# Substitutions in a minibinder against a bacterial pyrophosphokinase

The target was bacterial 2-amino-4-hydroxy-6-hydroxymethyldihydropteridine pyrophosphokinase, represented by this sequence: MGDRLANLSLAIDLLRSSEIVSKVVTSSIYESEPVGETNQGNFLNLCLSGKSEHTAFELLGFVKSVEHYVGRQIRKRWHEREIDIDIIFLGDLVIQKPNLVIPHERMHERRFVLEPLAEILPNKIHPIFGVTVQNLLDKCSDKSQVKFFKSII

The starting design was an 88-residue minibinder: QESEEARRRREEAEDAEARRRGEITHAQVREVKHWGRLYARALNIMDAIQTAEQAEEAARQIEEIIAESSDGEGLGESLRRPFHAQLQ

Folding the sequences together gives this model.
Amino acid sequence: MGDRLANLSLAIDLLRSSEIVSKVVTSSIYESEPVGETNQGNFLNLCLSGKSEHTAFELLGFVKSVEHYVGRQIRKRWHEREIDIDIIFLGDLVIQKPNLVIPHERMHERRFVLEPLAEILPNKIHPIFGVTVQNLLDKCSDKSQVKFFKSII
Amino acid sequence: QESEEARRRREEAEDAEARRRGEITHAQVREVKHWGRLYARALNIMDAIQTAEQAEEAARQIEEIIAESSDGEGLGESLRRPFHAQLQ
């Protein structure tokens, strides 16, 4: 379970060190109860914002590469849940492809996404819904418990 | 040429220290970025498919990309699984 923080830290370190994104800002880490699908402990999550000149597919390829790399480290130690990295927004783009949907299709329904996202981007306007991230959080029907776990400074 | 060699020596020394500290190395970053570029190329190939003939060529190109990864079993196998399923 301490490995949850190590996995997140490794992913963040790869994102920062790669320079694929610049001016990286991370949210605090939050802890969420799994919804309907878990017989395991709570999971940790955060959101990260940065700037990039790369294409959507280049960014997707990079995040998949990070997931794969971190997943190899998890499987080497023992059988634990792998890390999931999703692209939530890419500027104001709307992309609908079999391998990539931006903004993330379910973000507005997931409190564990909206809580950390509203911490760092409360005023970002969703290009489809036309409302801010804070508004999406305020109206979110997902009642799962999402609580502050740790600050990343 | 000489600056390239000096850079490699510096990065190797920094990586040795990073390994001792359990910190991310230059080698790890290069590996992850390399994999990311291969993923992106595969995604672009699949996005361009419009015909069955293009799908067959895409499958060959993706196998070449997987072979280029040359990372042993783990990463190459992961690349094959997602993209081969999508070509069916």

The site was mostly helical, spanning parts of target Leu10 to Ser18 and Phe57 to Arg72, along with the strand and loop residues Lys97 to Asn99. The binder engaged it chiefly through helix 2, assisted by helix 4. All structures and binding changes were computed, and none was checked by experiment. Each variant was compared with the parent sequence, the best design at that point.

## 1. V32I+W35E+D47N+Q86F

Binder Val32 lay among target Leu14, Phe62, Ser65, Val66 and Tyr69, and binder Trp35 against target His68, Tyr69 and Arg72. Binder Asp47 formed a salt bridge with target Lys97, and binder Gln86 a hydrogen bond with target Asn99.

This variant was predicted to bind less tightly than the parent sequence. The tryptophan's contacts and the salt bridge disappeared, while the new Phe86 met target Pro98. No single cause was isolated.

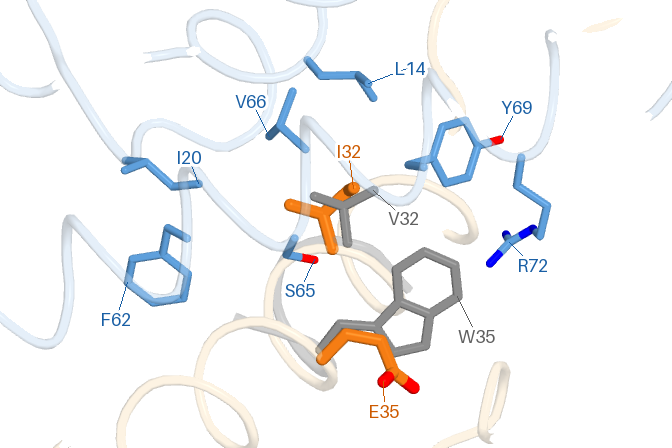
V32I+W35E near target Leu14, Ser65 and Tyr69, with old side chains gray, new ones orange and target residues blue. Dashes in these pictures mark polar contacts in a single prediction; the description keeps to bonds found in a majority of the models.

## 2. Q28E+L43N+M46Y+Q86E

Binder Gln28 hydrogen-bonded to target Tyr69, and binder Leu43 rested against target Phe57, Leu60 and Asn99. Binder Met46 grazed that asparagine, and Gln86 bonded to it.

The modelled complex was looser than with the parent sequence. Binder Glu28 kept its hydrogen bond, Glu86 did not, and Asn43 bonded to target Asn99 but left Leu60. A polar side chain probably suited this hydrophobic patch less well than leucine.

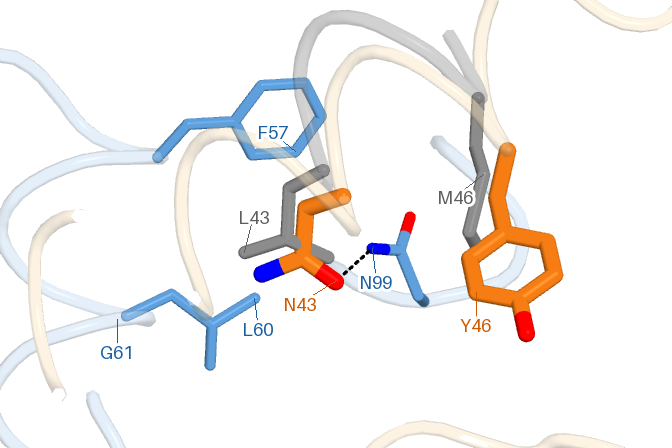
L43N+M46Y beside target Phe57, Leu60 and Asn99.

## 3. I24W+V29H+A40K+L75N

Binder Ile24 touched target Asp13 and Leu14, and binder Val29 touched target Ser17 and Ser18. Binder Ala40 and Leu75 met target Glu58 and His68, respectively.

For this variant, the interface was predicted to bind far worse. The binder could not be placed reliably, so new contacts were unknown. Crowding by the larger side chains was one possibility.

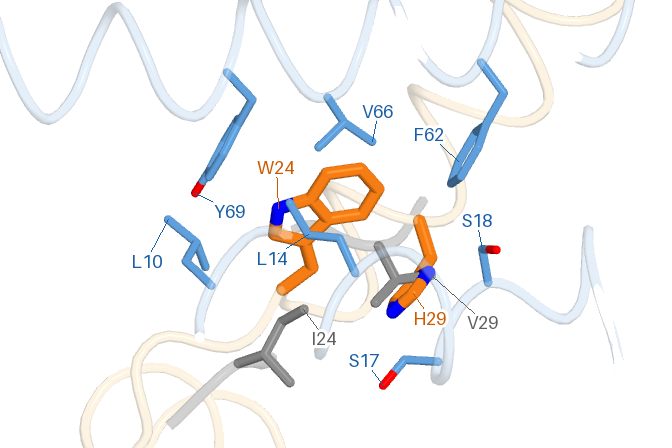
I24W+V29H laid onto the parent's position near target Leu14, Ser17 and Ser18.

## 4. I24Y+A40W+N44D+L75F

Binder Ile24, Ala40 and Leu75 lay by target Leu14, Glu58 and His68, respectively, while binder Asn44 skimmed target Phe57.

Predicted recognition of the target was far poorer than in the parent sequence. Binder Tyr24 hydrogen-bonded to the backbone of target Leu10, binder Trp40 reached target Phe57, and binder Phe75 only brushed target His68. These contacts did not explain so large a decline.

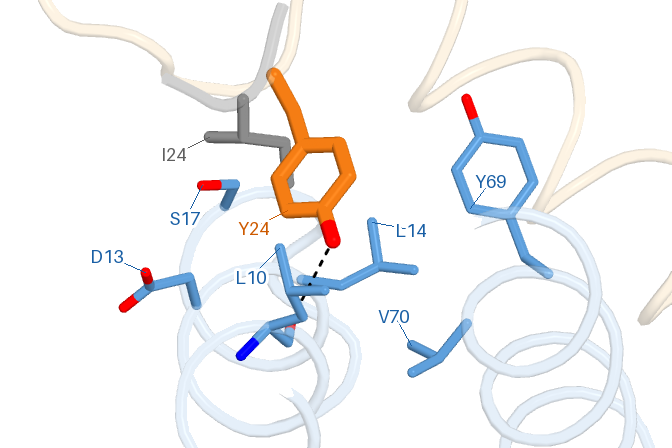
I24Y among target Leu10, Asp13, Leu14 and Tyr69.

## 5. K33A+A40G+L75V

Binder Lys33 hydrogen-bonded to the backbone of target Ser18, while binder Ala40 and Leu75 touched target Glu58 and His68, respectively.

The variant was expected to bind far less tightly, and no dependable arrangement emerged. Shorter side chains may have removed useful surface, and glycine may have destabilized helix 2.

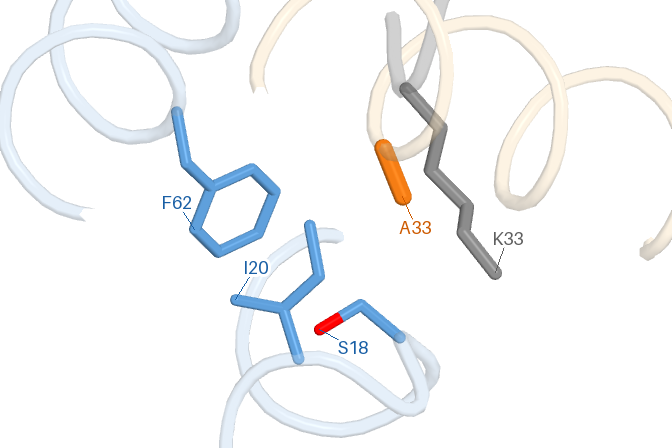
K33A near target Ser18, Ile20 and Phe62.

## 6. V29F+K33Q+Y39H+N44S

Binder Val29 and Lys33 both contacted target Ser18. Binder Tyr39 lay across target Gly61, Lys64 and Ser65, and binder Asn44 just reached target Phe57.

The complex bearing these substitutions was predicted to be much looser. Its geometry was too uncertain to reveal new contacts or a cause.

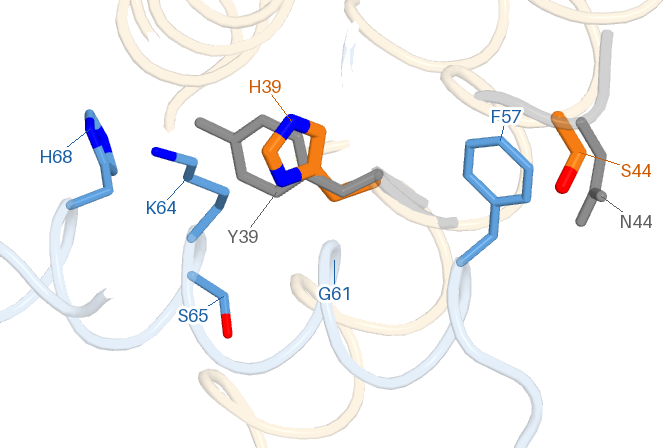
Y39H+N44S near target Phe57, Gly61 and Lys64.

## 7. Y39E+N44H+D47E

Binder Tyr39 covered target Gly61, binder Asn44 bordered target Phe57, and binder Asp47 paired with target Lys97.

The computed interface bound worse, and the binder shifted. Its Glu39 lost target Ser65, and its Glu47 touched target Lys97 without a salt bridge. Glycine leaves a flat patch on a helix, which a ring probably covered better than glutamate did.

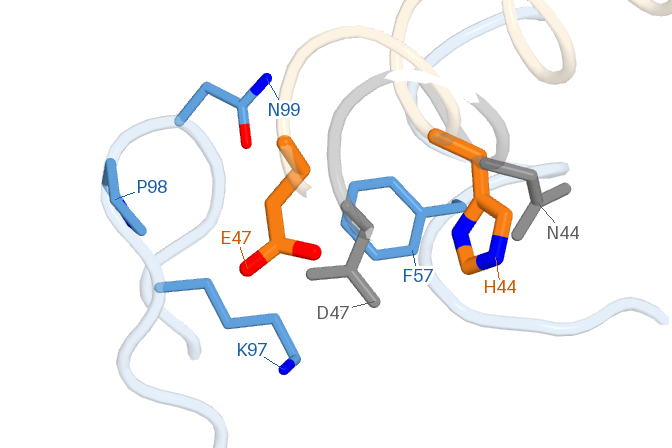
D47E+N44H beside target Phe57, Lys97 and Asn99.

## 8. E31M+Y39F+Q86L

Binder Glu31 grazed target Tyr69, binder Tyr39 spanned target Gly61, Lys64 and Ser65, and binder Gln86 bonded to target Asn99.

Predicted recognition was about equal to that of the parent sequence, which was retained. Binder Phe39 preserved the tyrosine's contacts, suggesting that the hydroxyl was dispensable. Binder Met31 settled against target Tyr69, and binder Leu86 traded the hydrogen bond for contact with target Pro98.

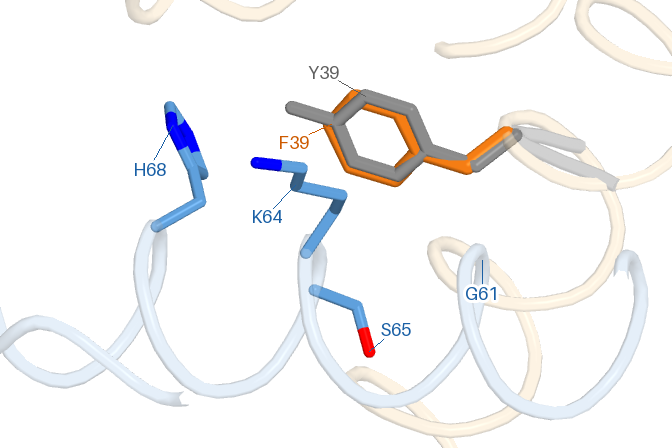
Y39F beside target Gly61, Lys64 and Ser65.

## 9. E31K+K33N+Y39R+S78T

Binder Glu31 was marginally in contact with target Tyr69, and binder Ser78 had no lasting partner. Binder Lys33 and Tyr39 engaged target Ser18 and the Gly61 patch, respectively.

The variant was predicted to bind less tightly. Binder Asn33 retained the bond to target Ser18, and binder Arg39 added one to target Ser65. However, the binder moved and its Leu75 left target His68, which may have outweighed the new hydrogen bonding.

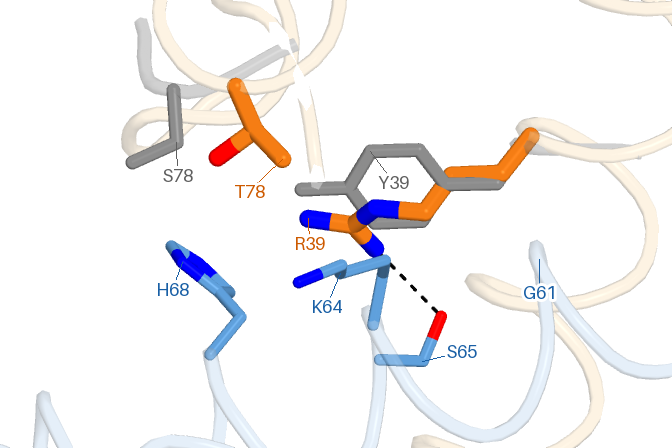
Y39R+S78T near target Lys64, Ser65 and His68.

## 10. L43E+N44D+L75A

Binder Leu43 occupied the target's Phe57 and Leu60 patch, with binder Asn44 at its rim. Binder Leu75 leaned on target His68.

The complex was computed to be far looser, with no trustworthy placement. Putting a carboxylate against a hydrophobic surface was a plausible cost, although the other substitutions may have contributed.

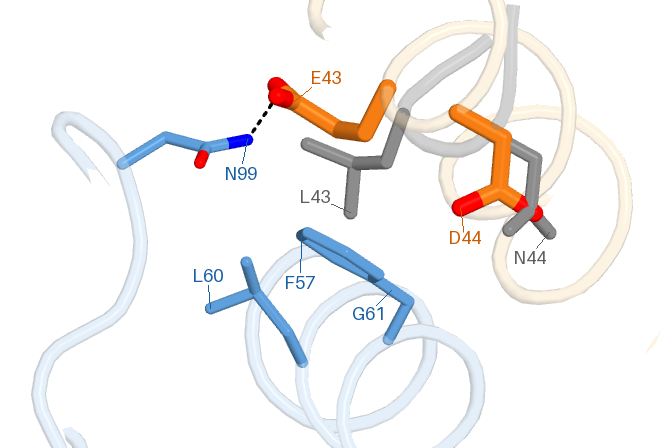
L43E+N44D near target Phe57, Leu60 and Asn99.

## 11. Q28W+V32A+D47Y

Binder Gln28 bonded to target Tyr69, binder Val32 filled the hollow around target Leu14, and binder Asp47 paired with target Lys97.

The modelled interface bound far worse. Binder Trp28 and Tyr47 made broader contacts, but the salt bridge vanished and binder Ala32 no longer reached target Leu14, Phe62 or Val66. The added aromatic surface apparently did not compensate.

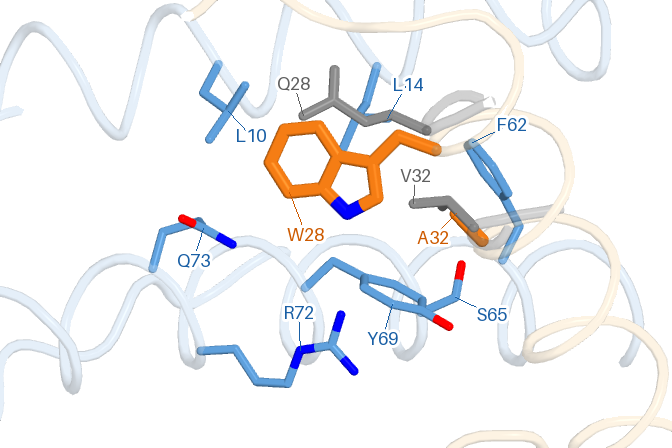
V32A+Q28W among target Leu10, Leu14, Phe62 and Tyr69.

## 12. Q28N+V29A+D47I

Binder Gln28 and Asp47 had polar partners in target Tyr69 and Lys97, respectively. Binder Val29 sat against target Ser17 and Ser18.

Recognition was predicted to be much poorer. Binder Asn28 kept its hydrogen bond, but Ala29 lost target Ser17, and binder Ile47 could form no salt bridge. Either loss may have mattered.

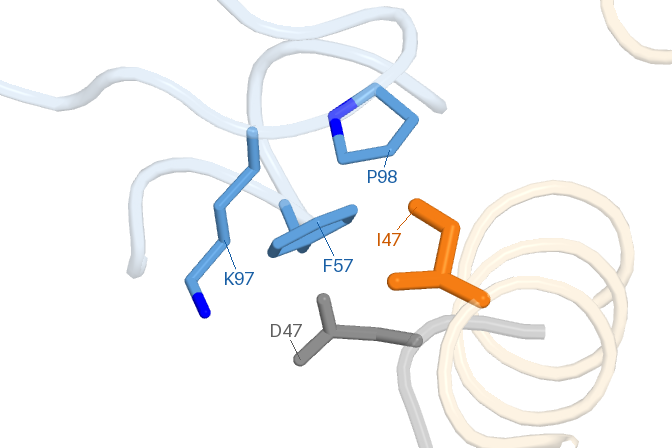
D47I beside target Phe57, Lys97 and Pro98.

## 13. V29I+V32K+L43V+S78A

Binder Val29, Val32 and Leu43 lay against target Ser17, Leu14 and Leu60, respectively, among other residues. Binder Ser78 made no persistent contact.

The variant was expected to bind far less tightly. In a shifted complex, binder Ile29 kept the valine's contacts, Lys32 lost target Phe62 and Val66, and binder Val43 lost target Leu60. A charge at the largely hydrophobic position 32 was probably unfavorable.

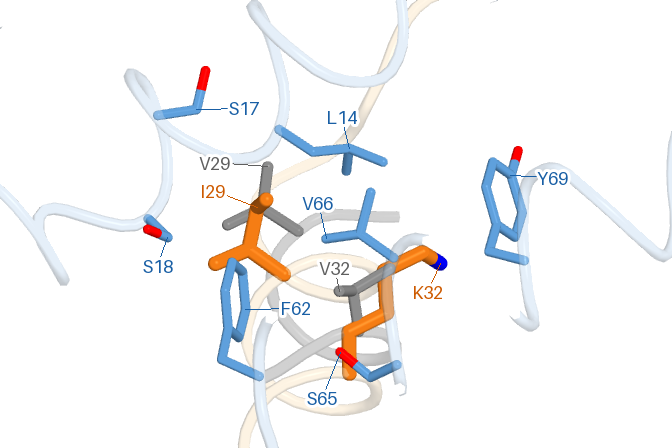
V32K+V29I among target Leu14, Ser18, Val66 and Tyr69.

## 14. I24D+Q28G+Y39N+L43M

The contacts of binder Ile24, Gln28, Tyr39 and Leu43 included target Leu14, Tyr69, Gly61 and Phe57, respectively.

The predicted complex was much looser, and its arrangement was unresolved. Loss of the ring, or repulsion between binder Asp24 and target Asp13, could have contributed.

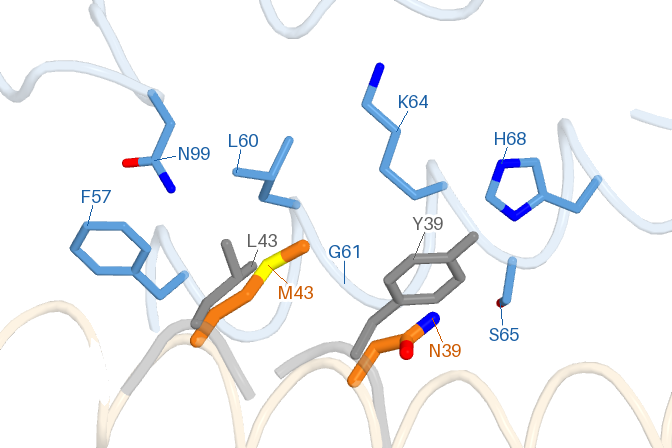
L43M+Y39N near target Phe57, Leu60, Gly61 and Lys64.

## 15. I24T+K33V+D47E+G74A

Binder Ile24 touched target Asp13 and Leu14. Binder Lys33 and Asp47 bonded to target Ser18 and Lys97, respectively, and binder Gly74 skimmed target His68.

The interface was predicted to bind about as well, and the parent sequence was kept. Binder Thr24, Val33 and Ala74 made only faint contacts, while Glu47 maintained the salt bridge. Gains elsewhere, including binder Arg37 against target Phe62, may have offset the losses.

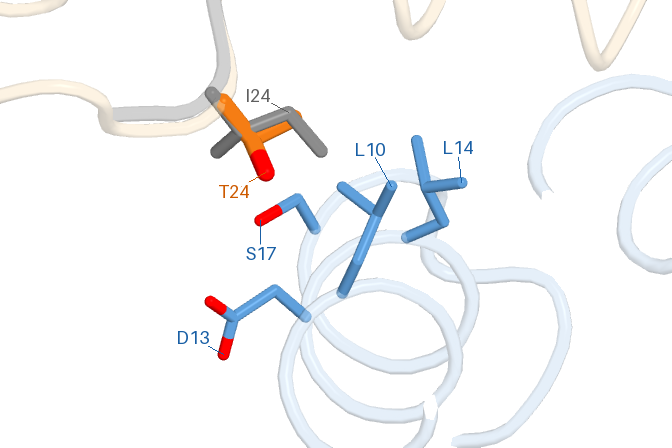
I24T near target Leu10, Asp13 and Leu14.

## 16. Q28D+V29I+P82R

Binder Gln28 bonded to target Tyr69, and binder Val29 met target Ser17 and Ser18. Pro82, in the binder's helix 4, had no regular partner.

Predicted recognition improved, and this variant became the parent sequence. Binder Asp28 and Ile29 kept the earlier contacts, while Arg82 hydrogen-bonded to the backbone of target Asn99 despite the nearby positive charge of target Lys64. Binder Asp71 also gained a backbone hydrogen bond with target His68. Fuller engagement around helix 4 was a plausible explanation, though no substitution was tested alone.

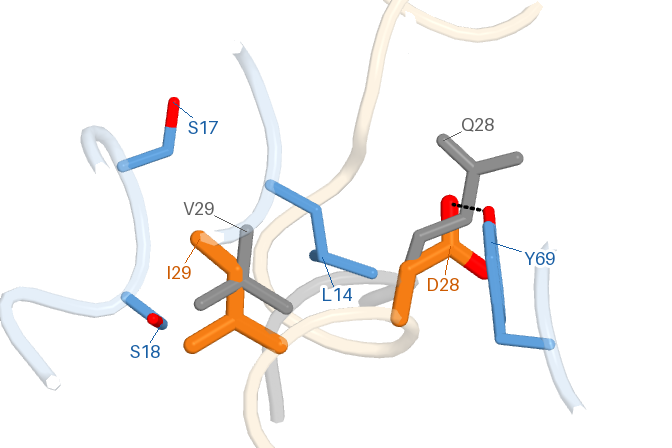
V29I+Q28D beside target Ser17, Ser18 and Tyr69.

## 17. W35D+Y39F+E73N+S78E

In the new parent sequence, Trp35 touched target His68, and binder Tyr39 covered target Gly61 and Lys64. Binder Glu73 and Ser78 lacked stable contacts.

The variant was predicted to bind more tightly and became the parent sequence in turn. Binder Glu78 formed a salt bridge with target Lys64 and a hydrogen bond with His68, although target Glu67 lay close. Binder Asp71 paired with target Arg72. Binder Phe39 kept the ring contacts, Asp35 scarcely reached the target, and Asn73 stayed clear. Better charge matching probably helped, but the substitutions shared the credit.

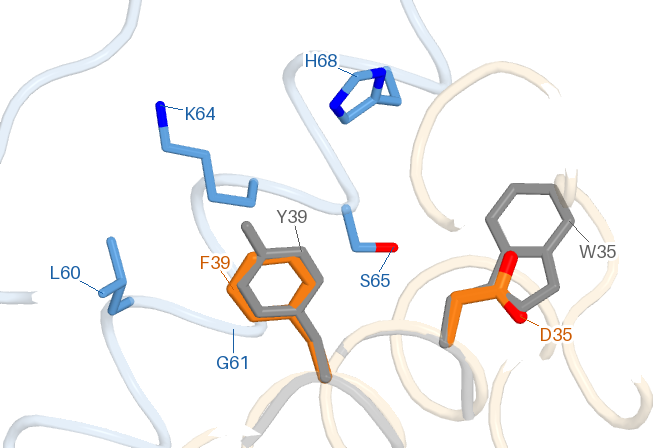
Y39F+W35D near target Gly61, Lys64, Ser65 and His68.

## 18. D35R+L75F+E78P

Binder Asp35 grazed target Ser65, while binder Leu75 and Glu78 both engaged target Lys64 and His68.

The modelled complex was looser, so the parent sequence stood. Binder Pro78 lost the glutamate's salt bridge and hydrogen bond, Phe75 exchanged target Lys64 for Ser65, and binder Arg35 approached target Arg72. Lost pairing, charge repulsion and proline within a helix were all possible causes.

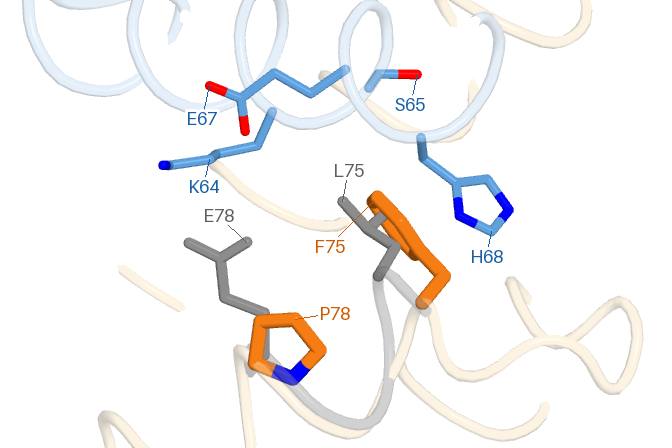
L75F+E78P beside target Lys64, Glu67 and His68.

## The final design and the target's preferences

The best design was variant 17, which carried Q28D+V29I+W35D+Y39F+E73N+S78E+P82R. It was predicted to bind far better than the starting design, with a confidently modelled interface.

Final sequence: QESEEARRRREEAEDAEARRRGEITHADIREVKHDGRLFARALNIMDAIQTAEQAEEAARQIEEIIAESSDGNGLGEELRRRFHAQLQ

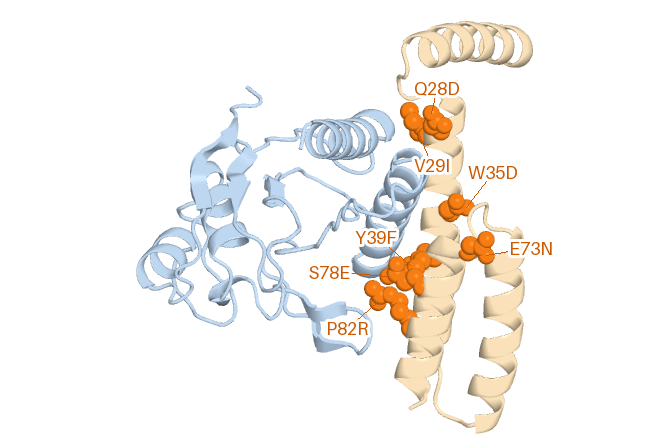
The final complex, with the target pale blue, the binder pale orange and side chains that differ from the start as orange spheres.

The predictions favored a largely nonpolar face on binder helix 2: valine at 32 against target Leu14 and Tyr69, phenylalanine or tyrosine at 39 over target Gly61, alanine at 40, and leucine at 43 against target Phe57 and Leu60. Around it, they favored a hydrogen-bonding residue at 28 for target Tyr69, valine or isoleucine at 29, and an acid at 47 for target Lys97. Tryptophan at 35 was dispensable in the final setting.

In and near helix 4, the favored binder combined Leu75 with charged partners for the target's polar groups: aspartate at 71 for Arg72, glutamate at 78 for Lys64 and His68, and arginine at 82 for Asn99.

The predictions disfavored variants with alanine or lysine at binder position 32, charged or small polar residues at 39 or 43, neutral residues at 47, or replacements of Ala40 or Leu75. Because substitutions always came in groups, each of these preferences remained an inference.